Student: The target is GTP cyclohydrolase 1, with this sequence: MIDVEKVKSAVTDLLLATGVGNDEHTEDTPGRVARAWAESLAGYDEDPAVHLRRRFPAPSDPGLVIVAGIRLVSTCAHHLLPITGVATVAYRPVTGSEVVGLSKLARVVHGYARRLQVQERIGYQVTTAVQEELSPVGAACFITAAHGCMEIRGVKEPASVTTTHAMSGQWVPGHPDVVAVLAEHAQIRR

The starting design is a 66-residue minibinder: NDALDRLPPDFLELLRQQLDDLGVDIDDDDVDVERDGNIIIIYFDGYVLIIRFRDGDYRFIFRPPQ

A model of the two together, with the target as the first chain:
Amino acid sequence: MIDVEKVKSAVTDLLLATGVGNDEHTEDTPGRVARAWAESLAGYDEDPAVHLRRRFPAPSDPGLVIVAGIRLVSTCAHHLLPITGVATVAYRPVTGSEVVGLSKLARVVHGYARRLQVQERIGYQVTTAVQEELSPVGAACFITAAHGCMEIRGVKEPASVTTTHAMSGQWVPGHPDVVAVLAEHAQIRR
Amino acid sequence: NDALDRLPPDFLELLRQQLDDLGVDIDDDDVDVERDGNIIIIYFDGYVLIIRFRDGDYRFIFRPPQ
């Protein structure tokens, strides 16, 4: 849990240091930022892998499980600017093993995303959690996202997106399951 | 109905378990189910669940609400 009062104080000092923020729209900015950051950093208050621990036996083999179009909102660890986009998470259960509810895969993504992050690390953490908790044949997390630093500073390319692919288990580039997951991810509109 | 009657009973139970986890009642009038051969598409409250089955292999493709 972040210390909301300390964050509010720090934002007050930030505004003073810049010499801006003296109108009705910024009067409560320190409080608003502190509360928004409490929400944006809520992923530190949990182990997101816990969402995968309520499992149930599958009465039949579900085959390839894909959750596509998970809305991703995160904060870049480098500049504290937003990362926004979509994630696709997939796994293939071992025959006879347990499965998780489909919504739980989205919750794992959100849990790791609500941290100070690097896009590749979100994918790595998600696939590691899925691999460790479910021991699937393979798992993947594909992310396509825009970065605030690309849109606002430096390059200033607002249409630019970065795609990252994380895979685990027996899944490697070119595996038929991976090709299927990539195809589903590619159909999602940001 | 119909679009789901031709599924194996054990697969239908898996589907019901997944929908229950989402809080979705498949028999609800607000749930729209379409089938085209080996593809079943279920729409509910902005969710899209696509089930493809071919040669004994299944794919669950879930798109949560935007």

How does it sit on the target?

Tutor: The structures and effects discussed here are computed predictions, plausible but unverified by measurement. The binder's fourth strand runs along a target strand, with Y58, F60 and F62 making backbone hydrogen bonds to the target's L64, I66 and A68. Its first helix lies against the target's F56–P62 loop and V100–K104 stretch. Binder residues D21, D57 and R63 form salt bridges with target K104, R92 and E184, respectively.

Student: What does L14Y do in the binder's first helix?

Tutor: The modelled interaction stays about the same. Leucine rests against target A58, P59 and P62, while tyrosine keeps P59 and trades the others for F56 and V99. The exchange seems roughly even, and the starting design remains the running best.

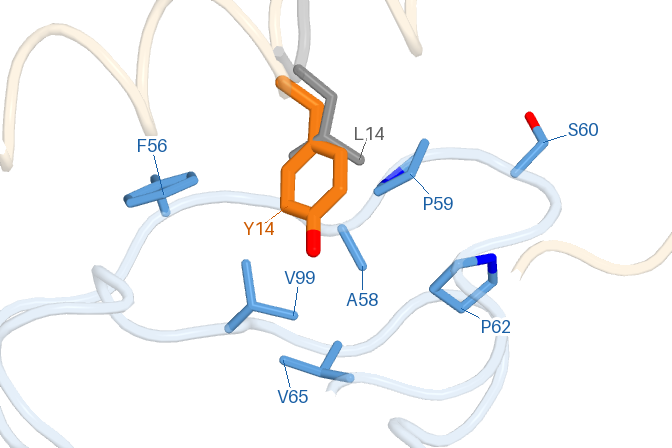
L14Y near target F56, A58, P59, P62 and V99, with the old side chain gray, the new one orange and target residues blue. Dashes in these pictures mark polar contacts in a single prediction; the description keeps to bonds found in a majority of the models.

Student: And F11D, in the same helix?

Tutor: The predicted effect is negative, so F11 stays. Phenylalanine only grazes target S60, and aspartate finds no lasting contact. That explains little, though a charge may be poorly suited to a spot that held a hydrophobic ring.

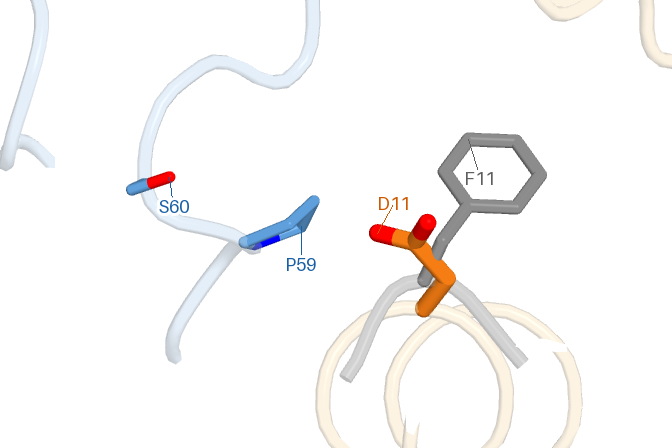
F11D beside target P59 and S60.

Student: What about Q18I, farther along?

Tutor: The modelled interaction gets much weaker, and the change is dropped. Glutamine hydrogen-bonds to the backbone of target V100 and L102. Isoleucine still touches L102, but its hydrocarbon side chain cannot make those bonds, which probably leaves the target's polar backbone groups without a partner.

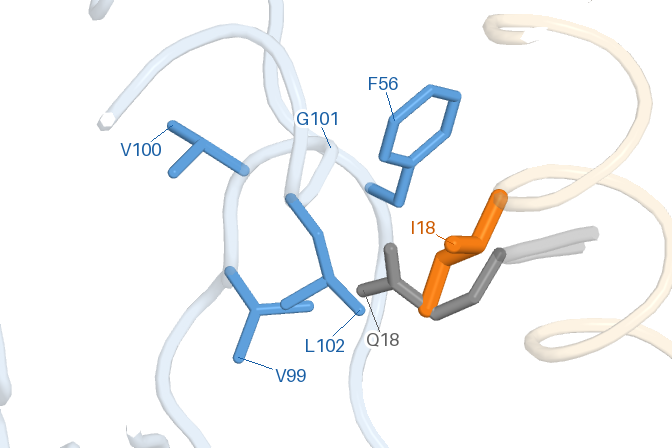
Q18I with target V100, G101 and L102.

Student: How does Q66D fare, at the binder's C-terminus?

Tutor: Its predicted effect is neutral. Neither residue holds a consistent target contact in this comparison, so the added charge presumably has little to act on. The running best keeps Q66.

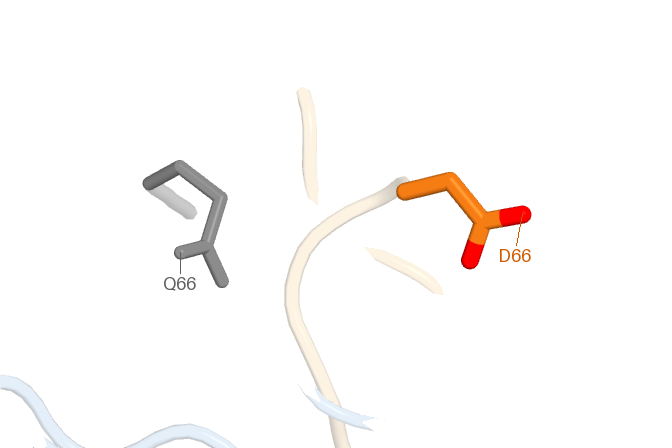
Q66D, with the old binder laid onto the new pose and no target residue close enough to draw.

Student: And R52Y, in the binder's third strand?

Tutor: The modelled interaction is essentially unchanged, and R52 stays. Arginine only brushes target E184 here, and tyrosine has no regular partner on the target, so there appears to be little lost or gained.

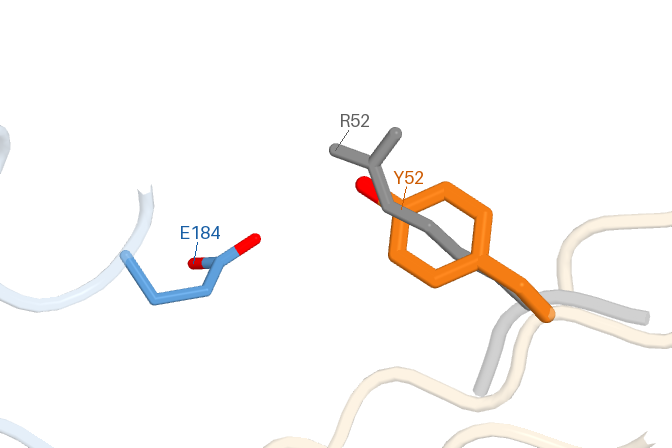
R52Y near target E184.

Student: Back in the first helix, what happens with D21Y?

Tutor: This mutant has a weaker modelled interaction and is set aside. Aspartate touches target G101, hydrogen-bonds to S103 and pairs with the positive K104. Tyrosine gives these up to lean on target F56. The aromatic contact apparently cannot repay the lost polar ones.

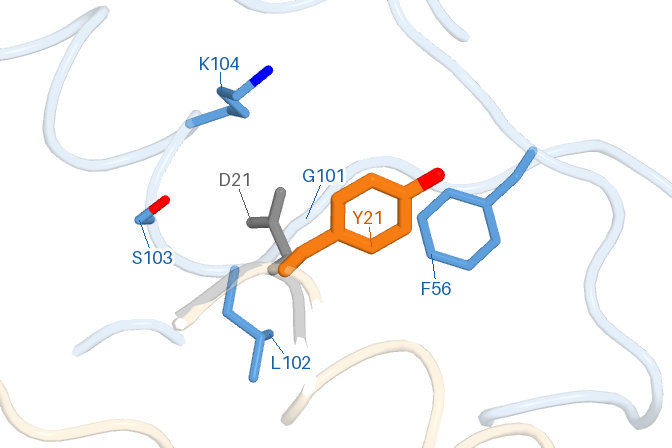
D21Y among target F56, G101, S103 and K104.

Student: What does I61K do in the binder's fourth strand?

Tutor: The predicted effect is strongly negative. Like isoleucine, lysine lies against target I66 and E184, and it even adds a salt bridge to E184. Elsewhere, however, binder E13 loses target P59, and binder L14 and F60 lose P62. A branched, hydrophobic residue may support the strand and cover I66 better than a flexible, charged one. I61 is retained.

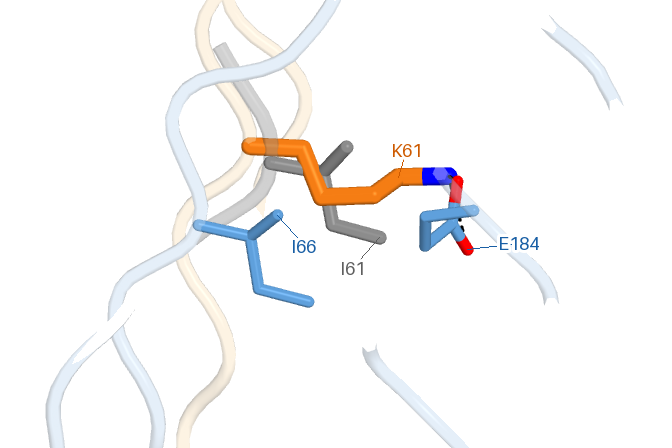
I61K against target I66 and E184.

Student: And R59H, on that same strand?

Tutor: The modelled interaction gets stronger, and this mutant becomes the running best. Both side chains rest on target L64, so the direct contact doesn't explain the gain. Next door, binder F60 shifts from target P62 to V65 and L102. Perhaps the shorter, mostly neutral histidine lets the strand settle more comfortably.

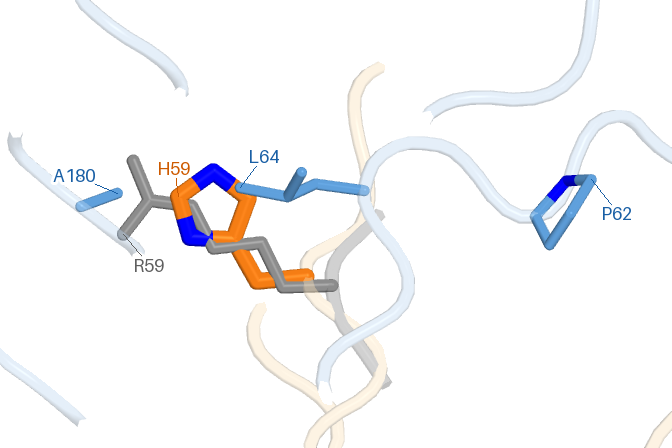
R59H near target P62, L64 and A180.

Student: With H59 in place, what comes of F60I?

Tutor: The predicted effect is positive, so the running best now carries R59H and F60I. Isoleucine preserves the backbone hydrogen bonds to target L64 and I66, but contacts P62 where phenylalanine touched V65 and L102. Binder F11 also gains contact with P62. Isoleucine generally favors strands, and its smaller size may help the target loop fit against the binder.

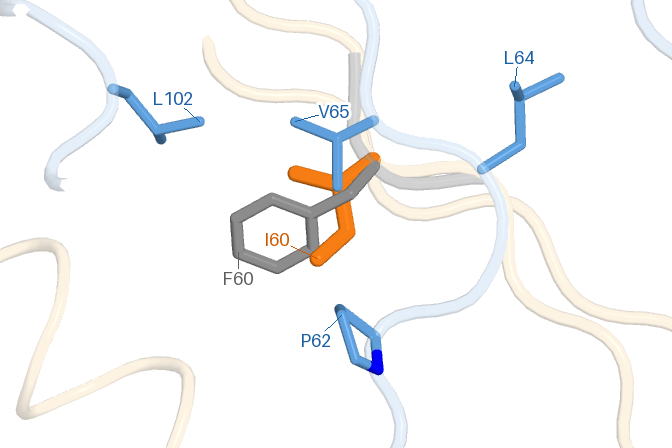
F60I among target P62, L64, V65 and L102.

Student: What about F62W, farther down the strand?

Tutor: It weakens the modelled interaction, and F62 stays. Tryptophan keeps the backbone bonds to target I66 and A68 and the contacts with V67 and L102, and it also reaches S103. The contacts of binder Q18 and D21 rearrange too, suggesting that the larger ring crowds the place where the helix docks.

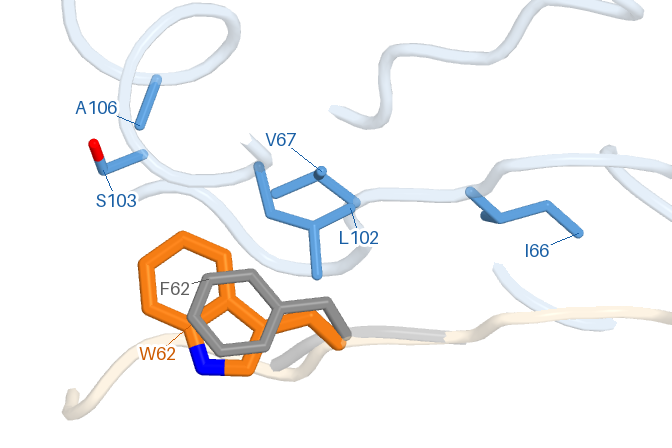
F62W with target I66, V67, L102 and S103.

Student: How does I51Y turn out, in the binder's third strand?

Tutor: The modelled interaction becomes far weaker, so the change is discarded. Neither residue steadily engages the target, and the contacts offer no explanation. One possibility is that the bulkier tyrosine disturbs the binder's own fold.

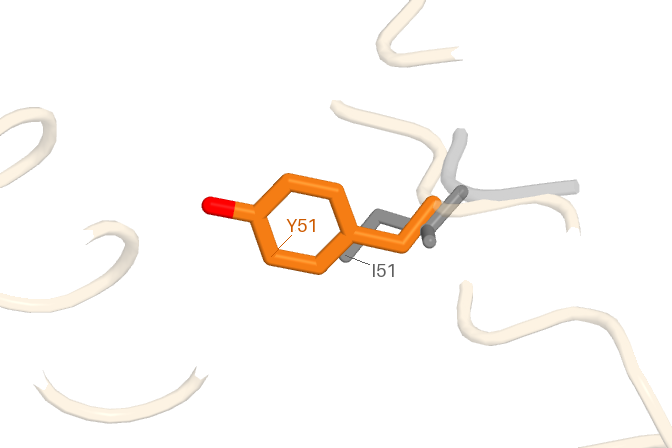
I51Y, with no target residue near enough to be shown.

Student: And Q17D, in the first helix?

Tutor: Here the predicted effect is negative. In the running best, glutamine lies against target F56 and hydrogen-bonds to the backbone of P57. Aspartate loses that bond and hardly reaches F56, while binder E13 and L14 lose P59. Glutamine's length and hydrogen-donating amide probably both matter, and it is kept.

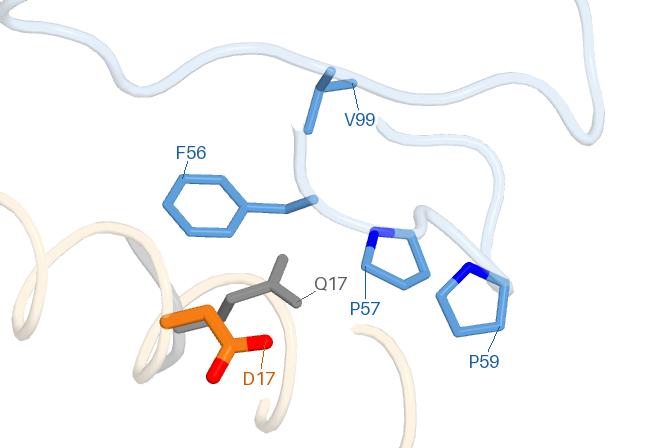
Q17D beside target F56, P57 and P59.

Student: What does D57T do in the fourth strand?

Tutor: It leaves the modelled interaction about where it was. Aspartate's salt bridge with target R92 gives way to a hydrogen bond from threonine to the backbone of target D61. One polar contact may compensate for the other, and the running best keeps D57.

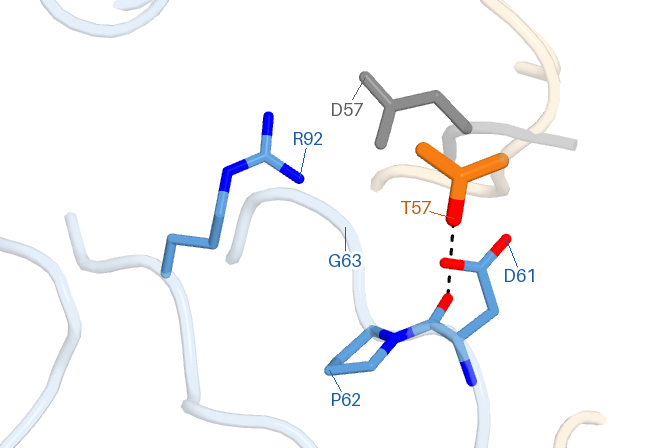
D57T near target D61 and R92.

Student: What about D10F, early in the first helix?

Tutor: The modelled interaction gets weaker, and D10 remains. Either residue touches target S60, but with phenylalanine, binder F11 loses S60, and E13 and L14 lose P59. The large ring may nudge the helix away from the loop.

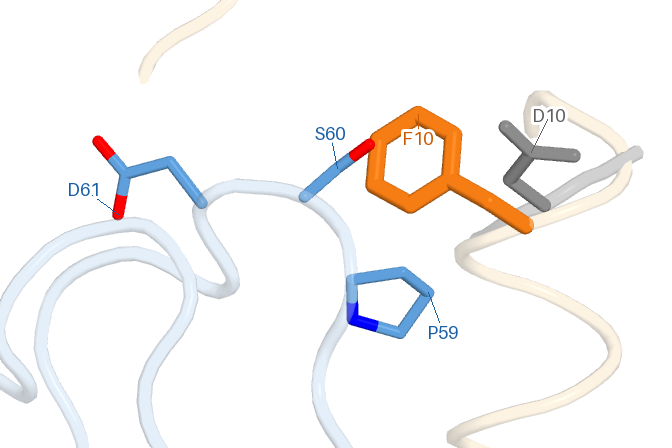
D10F next to target P59, S60 and D61.

Student: And H59W, back on the fourth strand?

Tutor: That change has a large negative predicted effect, so H59 stays. Tryptophan keeps histidine's contact with target L64 and extends to A180, but binder F11 loses target S60 and P62. Since histidine outperforms both arginine and tryptophan, this position seems to prefer a compact side chain.

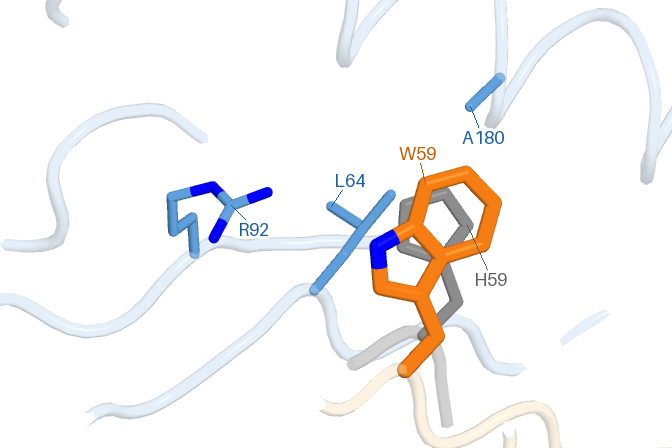
H59W with target L64, R92 and A180.

Student: Which design comes out best overall?

Tutor: The one carrying R59H and F60I, whose modelled interaction is much stronger than the starting design's and whose interface is predicted with confidence: NDALDRLPPDFLELLRQQLDDLGVDIDDDDVDVERDGNIIIIYFDGYVLIIRFRDGDYHIIFRPPQ

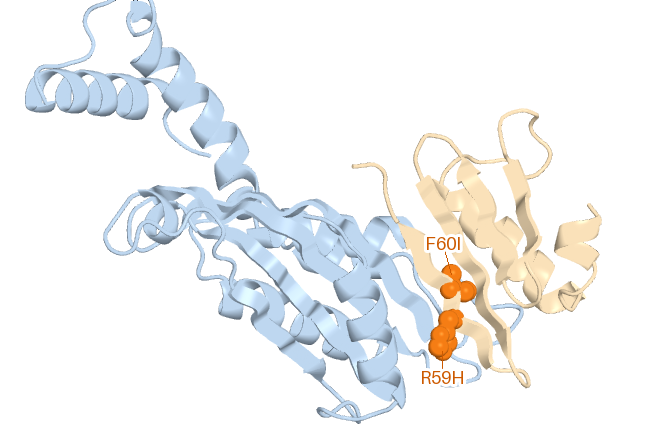
The whole final complex, with the target pale blue, the binder pale orange and the side chains changed by R59H and F60I as orange spheres.

Student: So what does this target want from a binder?

Tutor: The predictions favor a strand paired with the target's L64–A68 backbone and carrying side chains of fitting size: a compact histidine at binder position 59, branched hydrophobic isoleucines at 60 and 61, and phenylalanine at 62 against target V67 and L102. On the helix, they favor well-placed polar groups, with the amides of Q17 and Q18 bonding to target backbone and the acidic D21 facing target K104. Binder positions 14, 52, 57 and 66 tolerate the replacements tried.

The predictions argue against tryptophan at binder position 59 or 62 and lysine at 61, even though each adds a contact, and against trading the helix's hydrogen bonds for hydrophobic bulk. They also disfavor phenylalanine at 10, aspartate at 11 or 17, and tyrosine at 51, so even a residue with little target contact needs care.